A phenylalanine, set in a helix between strands and loops, marks this site on a flavin reductase domain FMN-binding protein from Gammaproteobacteria. Everything said here about binding comes from computed structures and outcomes, not from measurements.

Target sequence: MFTNGVSVIITGTNDDYKAMSIAWVSQVEKRHLIVSAPKGAIATNLLLKHQLFSVNELGLGQEGIAKQFGGKDCIKNPITSPAKIKLTEHNVPIIVNCCSSTICKVINVVEINEQVLITAGIIDTIDGLQMSPLIFNKAAYFK

Starting minibinder, 72 residues: MLIRELRDEDVLVQLWRDDDGDYQVWITDLDDPSGVVSFGSYENVTEAEARAAAARLLRRNGLDDFADELEQ

Folding the sequences together gives this model.
């Protein structure tokens, strides 16, 4: 298949946030990105309700953060420290010290089987650290 | 530092203190396909204040028994 990075999507408001790890994120031109997210997931539903979210590109060595937001993997492989979270001026949290964080607003949504394809406008980009990106490896990620 | 972990078959709840002395609560829905967490982040608070704020988040998510346990 295609090579993908690993990102964490965060959405919500008023100290009640939802997050999930996701691989199917791509920038599709200078001011837009696209996300394919599981239809019916709690984080997906909240994202579509609030229309505002962050995409936090993880770096090599941040596999623990990816697992923390990767569902049942956090049960089987407990983390030793949670991701550091910071609220931005846009009232959307980001993960501190990842590769980059992008504040996004939903423009369009299309359903494709058990996924929703979300086109989003980029409102702001917050620099992270100079890191090699974390590459999604299904065997290592779900072992 | 993990302060408290509470769980049943459907939900995992974790309260953490980081190296800056700030607190975070994490709620993982074990049946959701995305593995969604609800979380709160609390700066410049005591542990008692963090437990109270996390308990309010738990109650907003319908987890009253866990909220009671977290506040002791």
């Amino acid at each position: 298949m295609f090579t993908n990075g690993v990102s964490v999507i965060i959405t919500g408001t008023n100290d009640d946030y939802k997050a999930m790890s996701i691989a199917w994120v791509s920038q599709v031109e200078k001011r837009h990105l696209i996300v394919s997210a599981p239809k019916g997931a709690i984080a997906t539903n909240l994202l579509l309700k609030h229309q505002l979210f962050s995409v936090n590109e993880l770096g090599l060595g941040q596999e623990g953060i990816a697992k923390q937001f990767g569902g049942k993997d956090c049960i089987k492989n407990p983390i030793t420290s949670p991701a550091k979270i910071k609220l931005t001026e846009h009232n959307v949290p980001i993960i501190v010290n990842c590769c980059s964080s992008t504040i996004c607003k939903v423009i369009n949504v299309v359903e494709i089987n058990e996924q929703v394809l979300i086109t989003a406008g980029i409102i702001d980009t917050i620099d992270g650290l100079q890191m090699s990106p974390l590459i999604f490896n299904k065997a290592a990620y779900f072992k | 530092m993990l302060i408290r972990e509470l769980r049943d078959e459907d939900v995992l709840v974790q309260l953490w203190r980081d190296d800056d002395g700030d607190y975070q609560v994490w709620i993982t829905d074990l049946d959701d396909p995305s593995g969604v967490v609800s979380f709160g982040s609390y700066e410049n608070v005591t542990e008692a204040e963090a437990r109270a704020a996390a308990a309010r988040l738990l109650r907003r998510n319908g987890l009253d028994d866990f909220a009671d346990e977290l506040e002791q």

The binder meets the target mainly through its second, third and fourth strands and adjoining loops. Substitutions always refer to the binder. Each candidate is made from the running best, initially the starting design, and replaces it only when the calculation prefers the candidate.

## Candidate 1

Problem: What does S34E do in the loop before strand 4?

Solution: Predicted binding is essentially unchanged. Serine only grazes the target, while the longer glutamate rests against target P38. Small losses elsewhere may offset that gain.

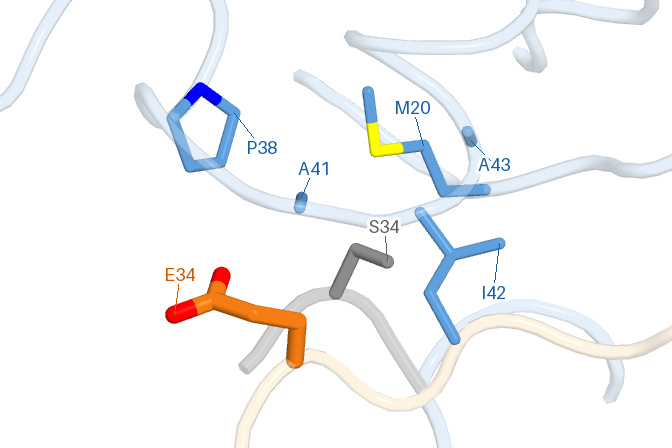
S34E near target P38 and A41, with the old side chain gray, the new one orange and target residues blue. Here and below, any dashes link polar atoms that lie close in one sampled model; the discussion ignores those that don't recur across predictions.

## Candidate 2

Problem: How do the strand substitutions W16R and F39I fare together?

Solution: The calculation disfavors them. Binder W16 had covered target I79 through P82, and binder F39 had lain against target I10, Y17 and I85. Without these rings the binder cannot be placed reliably, so new contacts cannot explain the result.

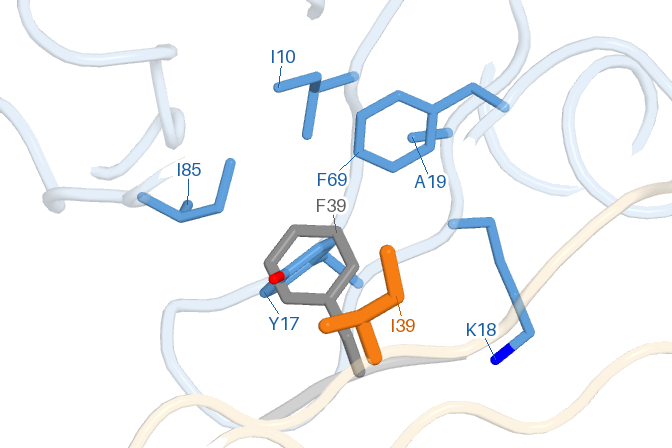
F39I among target I10, Y17 and I85.

## Candidate 3

Problem: What if F39I accompanies L12S, in strand 2?

Solution: Predicted affinity stays about level. Binder L12 had little contact to lose. Isoleucine keeps the backbone hydrogen bond to target Y17 and trades target I10 and I85 for F69. This tolerance suggests that W16R contributed to the previous setback.

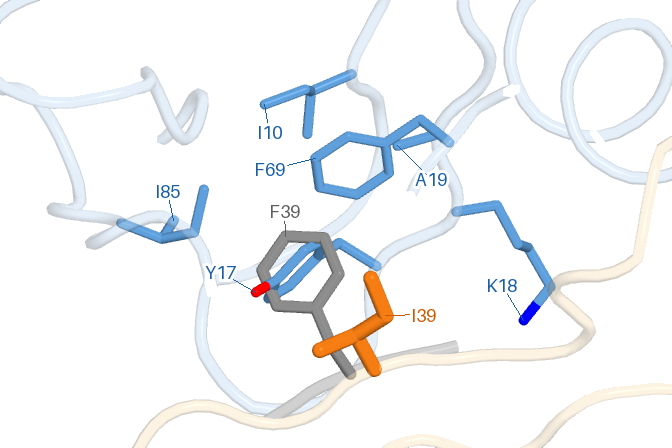
F39I beside target Y17 and F69.

## Candidate 4

Problem: What follows from W26Q in strand 3 and N61E in the helix?

Solution: Predicted binding is improved, making this the running best. Glutamine exchanges tryptophan's broad packing for hydrogen bonding to target Q68, including its backbone. Position 61 loses its hydrogen bond to target K18 and brings negative charge near target D16. The glutamine looks more helpful, but neither substitution is isolated.

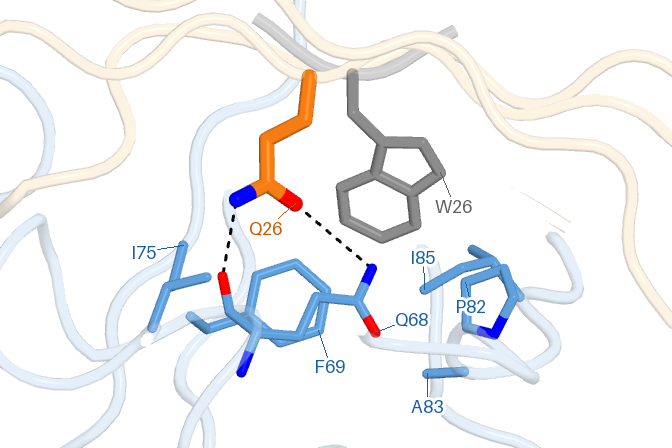
W26Q near target Q68, F69 and P82.

## Candidate 5

Problem: Does Y42W in strand 4 matter?

Solution: The modelled interaction is about as strong as before. Neither ring holds a steady contact with the target, which probably explains the indifference.

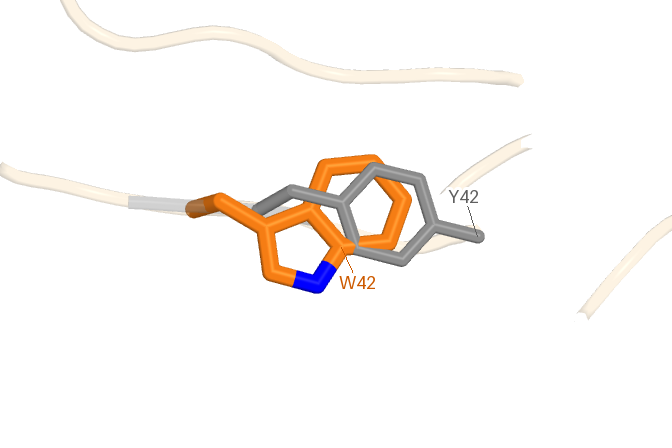
Y42W, with no target residue close enough to draw.

## Candidate 6

Problem: What happens with Q26Y and the loop substitution V36F?

Solution: The modelled interface deteriorates. Binder Q26 had hydrogen-bonded to target Q68, and binder V36 had touched target F69. With the added rings, no dependable binding arrangement emerges, and the cause remains open.

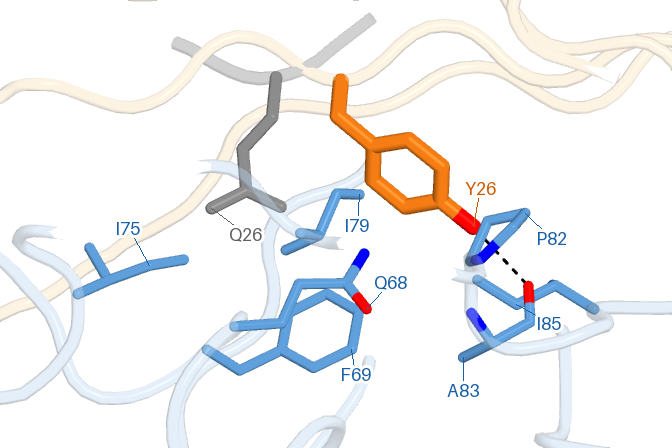
Q26Y near target Q68, F69 and P82.

## Candidate 7

Problem: How does Q26V fare alone?

Solution: Predicted affinity is lower. Valine cannot make glutamine's side-chain hydrogen bonds and only brushes target Q68. It is probably too short to compensate by packing.

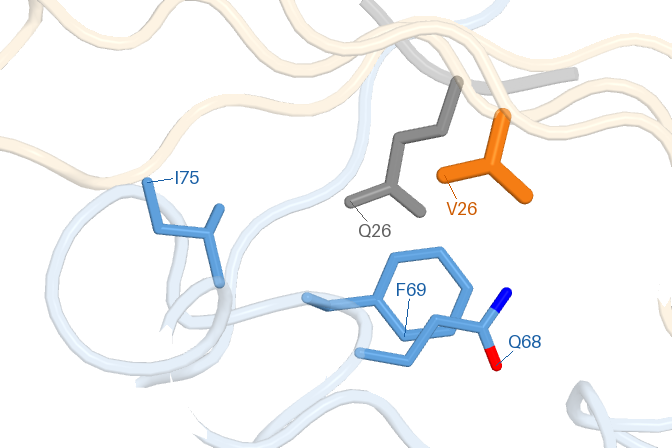
Q26V facing target Q68.

## Candidate 8

Problem: What is the effect of S34G with F39Y?

Solution: Predicted binding is reduced. Glycine gives up serine's contact with target M20 and its hydrogen bond to the target's A43 backbone. Tyrosine reaches the target's Q68 backbone but leaves target I10 and I85, perhaps because its hydroxyl needs a polar partner. Either change could be responsible.

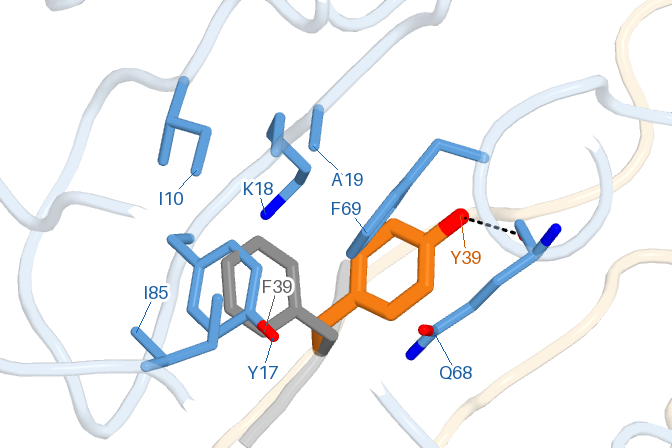
F39Y among target I10, Y17, Q68 and I85.

## Candidate 9

Problem: What do L30E and S34E do together in the loop?

Solution: The modelled interaction gets stronger, and the pair enters the running best. Binder L30 had scarcely met target K72, whereas E30 lies against target I75. Binder position 34 moves from target M20 and A43 to P38 and A41. The glutamates pack without forming salt bridges, and the whole binder shifts. S34E alone was neutral earlier, so L30E or the changed context may matter.

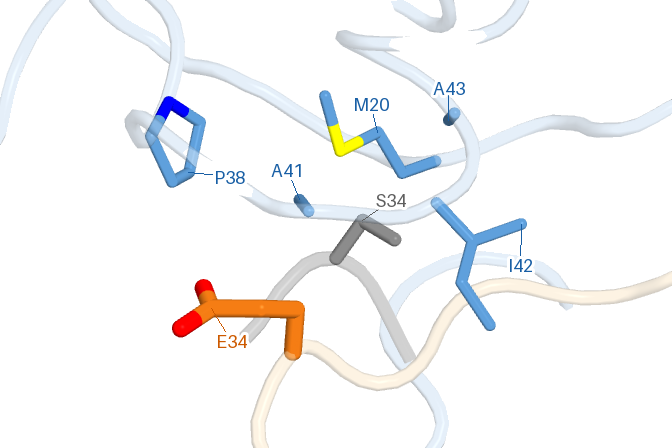
S34E beside target P38 and A41.

## Candidate 10

Problem: How does strand 4 respond to F39L?

Solution: Predicted binding holds steady. Leucine retains the backbone hydrogen bond to target Y17 and touches target F69, leaving target I10, A19, I85 and P93. New hydrogen bonds from binder S41 to target N14 and Y17, also seen in candidate 3, may compensate.

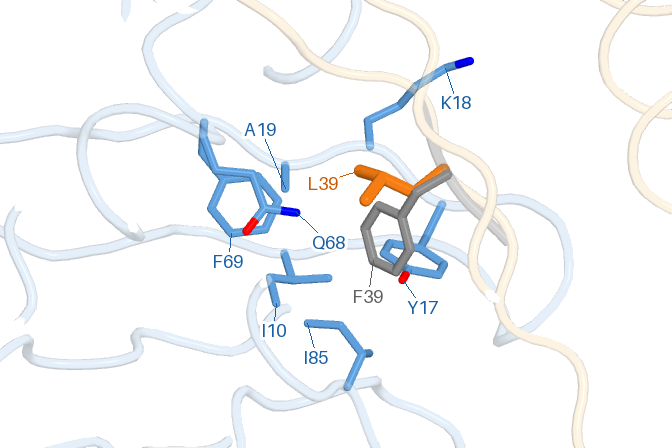
F39L near target Y17 and F69.

## Candidate 11

Problem: What comes of pairing E34D with S38Q in strand 4?

Solution: The calculation disfavors the pair. The shorter aspartate keeps target A41 but loses P38, while glutamine preserves serine's contacts with target K18. Binder V37 also loses its hold on target A19 and F69. The substitutions' separate effects are unknown.

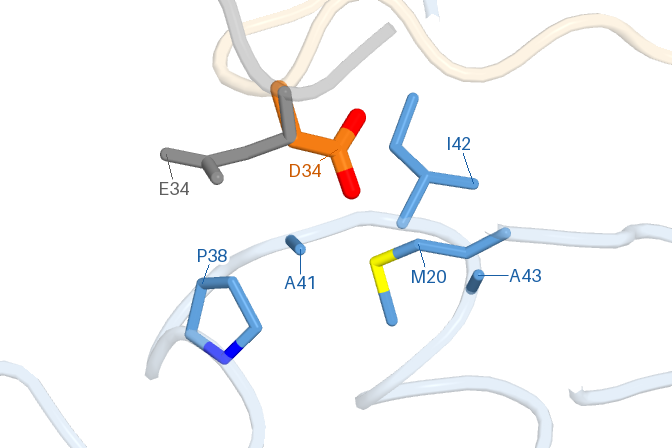
E34D near target P38 and A41.

## Candidate 12

Problem: What does V37I do at the start of strand 4?

Solution: The modelled interaction gets weaker. Valine pairs backbone to backbone with target A19 and sits against target F69. Isoleucine loses this arrangement and touches target I42 instead, suggesting little room for an extra carbon.

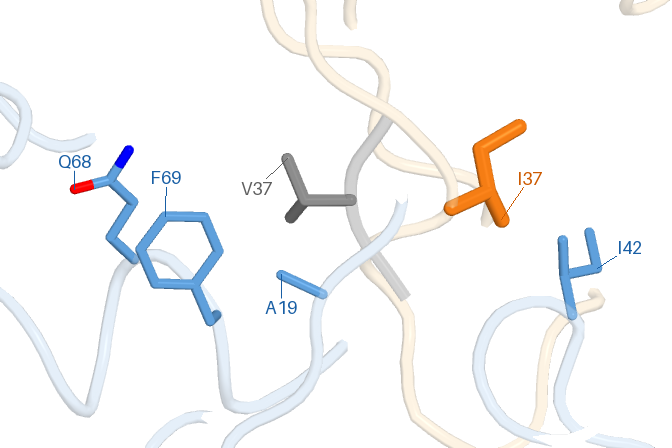
V37I among target A19, I42 and F69.

## Candidate 13

Problem: How does T28Y in strand 3 fare?

Solution: Predicted affinity is higher, and tyrosine joins the running best. Threonine touches only target I75, while the ring also spans target Q68 and C74. That wider coverage plausibly outweighs the lost hydrogen bond between binder Q26 and target Q68.

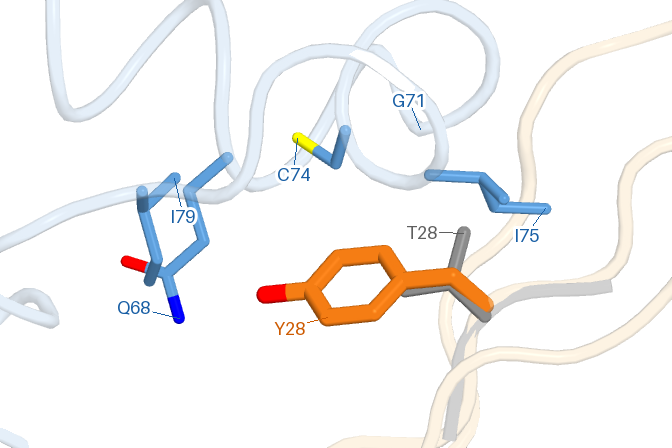
T28Y beside target Q68, C74 and I75.

## Candidate 14

Problem: What changes with V36S in the loop?

Solution: The calculation has no clear preference. Serine loses valine's packing against target K18 and M20 but hydrogen-bonds to the target backbone at I42 and A43, apparently an even exchange.

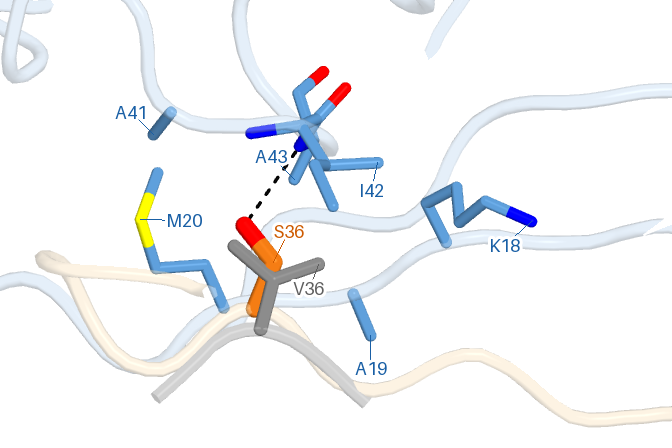
V36S near target M20, I42 and A43.

## Candidate 15

Problem: How does the loop respond to E34P?

Solution: Predicted binding is reduced. Proline leaves target P38 and A41 and merely skims target G70. Its constrained backbone may reshape the loop, since binder V36 also loses target K18 and I42.

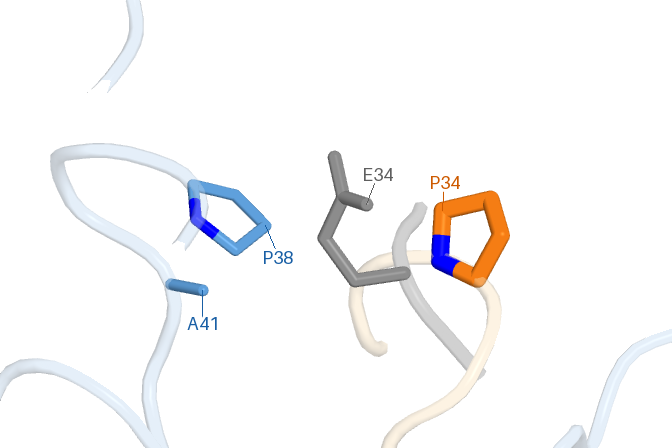
E34P with target P38 and A41.

## Candidate 16

Problem: What does Q26Y do alone in the present running best?

Solution: The modelled interface improves, giving a new running best. Glutamine by now hardly reaches target Q68 or P82. Tyrosine stacks against target F69 and P82 and hydrogen-bonds to the target's A83 backbone, so ring and hydroxyl each find partners. Binder Y28 now hydrogen-bonds to target Q68. Candidate 6's different outcome may reflect V36F or the earlier surroundings.

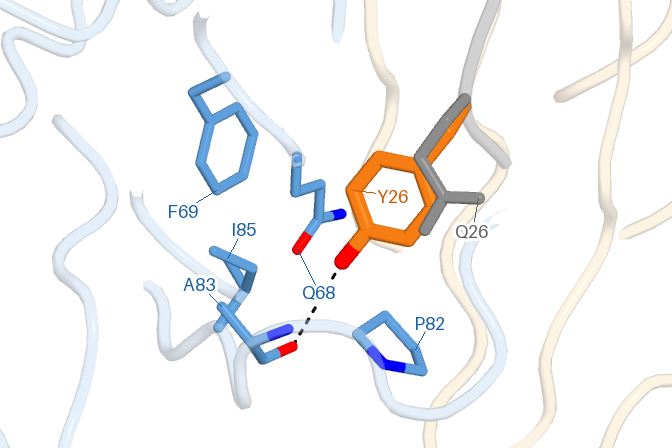
Q26Y beside target F69, P82 and A83.

## Candidate 17

Problem: What is the result of V37F?

Solution: Predicted affinity drops. Position 37 exchanges valine's contacts with target A19 and F69 for a backbone hydrogen bond to target K18. Binder Y26 loses target F69 too, suggesting that the bulky ring disturbs its neighbors.

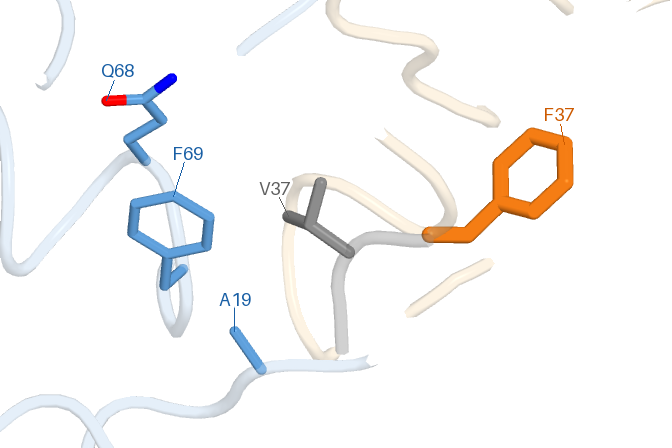
V37F near target A19 and F69.

## Candidate 18

Problem: How do V37S and the loop substitution E43P fare together?

Solution: The modelled interaction gets far weaker. Neither new residue keeps a lasting contact. Serine loses target A19 and F69, and proline loses glutamate's packing and hydrogen bond at target L87. Both ends of strand 4 appear to let go, though their shares cannot be separated.

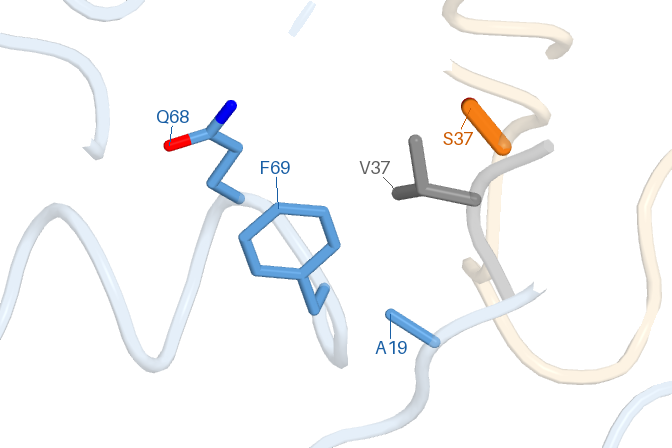
V37S near target A19 and F69.

## Candidate 19

Problem: What does W16F do in strand 2?

Solution: Predicted binding is about unchanged. The smaller ring loses target T80 but still covers target P82, which seems sufficient.

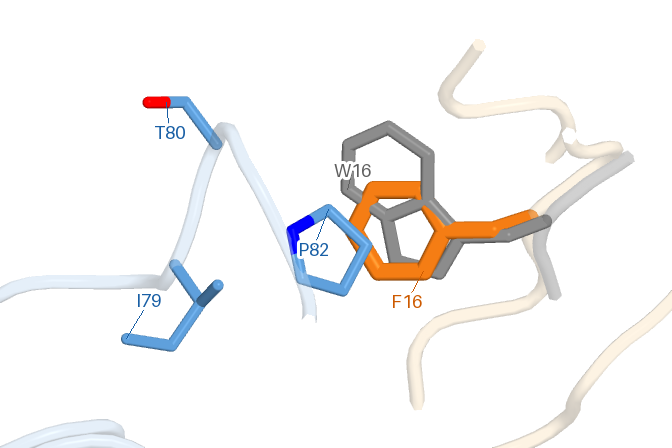
W16F near target T80 and P82.

## What the predictions favor

Candidate 16 is the best design overall. It differs from the start by W26Y, T28Y, L30E, S34E and N61E, with much higher predicted affinity and a confidently modelled interface.

Final sequence: MLIRELRDEDVLVQLWRDDDGDYQVYIYDEDDPEGVVSFGSYENVTEAEARAAAARLLRREGLDDFADELEQ

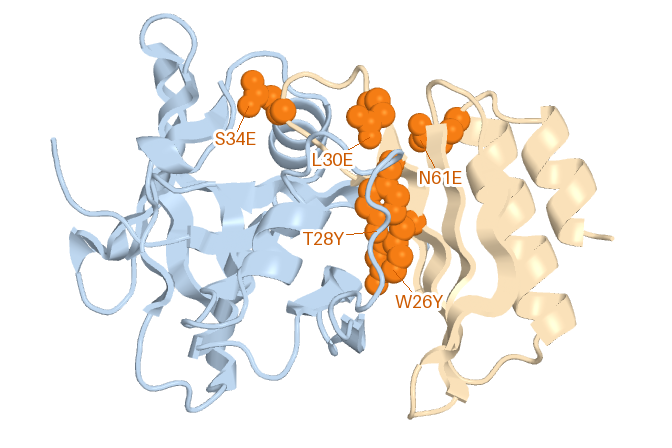
The final complex, with the target pale blue, the binder pale orange and side chains that differ from the start as orange spheres.

The predictions favor a binder strand paired with the target backbone at Y17 and A19. Binder position 37 prefers valine, against target F69. Position 39 takes a hydrophobic side chain, with leucine doing about as well as phenylalanine. Tyrosines at binder positions 26 and 28 supply packing and hydrogen bonds around target F69, P82 and A83, and around target Q68 and C74, respectively. Either aromatic ring tried at binder position 16 serves over target P82.

In the loop, the favored glutamates at binder positions 30 and 34 rest on target I75 and P38, while position 36 accepts valine or serine. Target K84 and K18 form salt bridges with binder D19, D20 and E61, although their individual value is untested.

The calculation disfavors larger residues at binder position 37, valine at 26 and proline at 34. Among paired substitutions, V37S with E43P, which strips contacts from both ends of strand 4, is the clearest to avoid.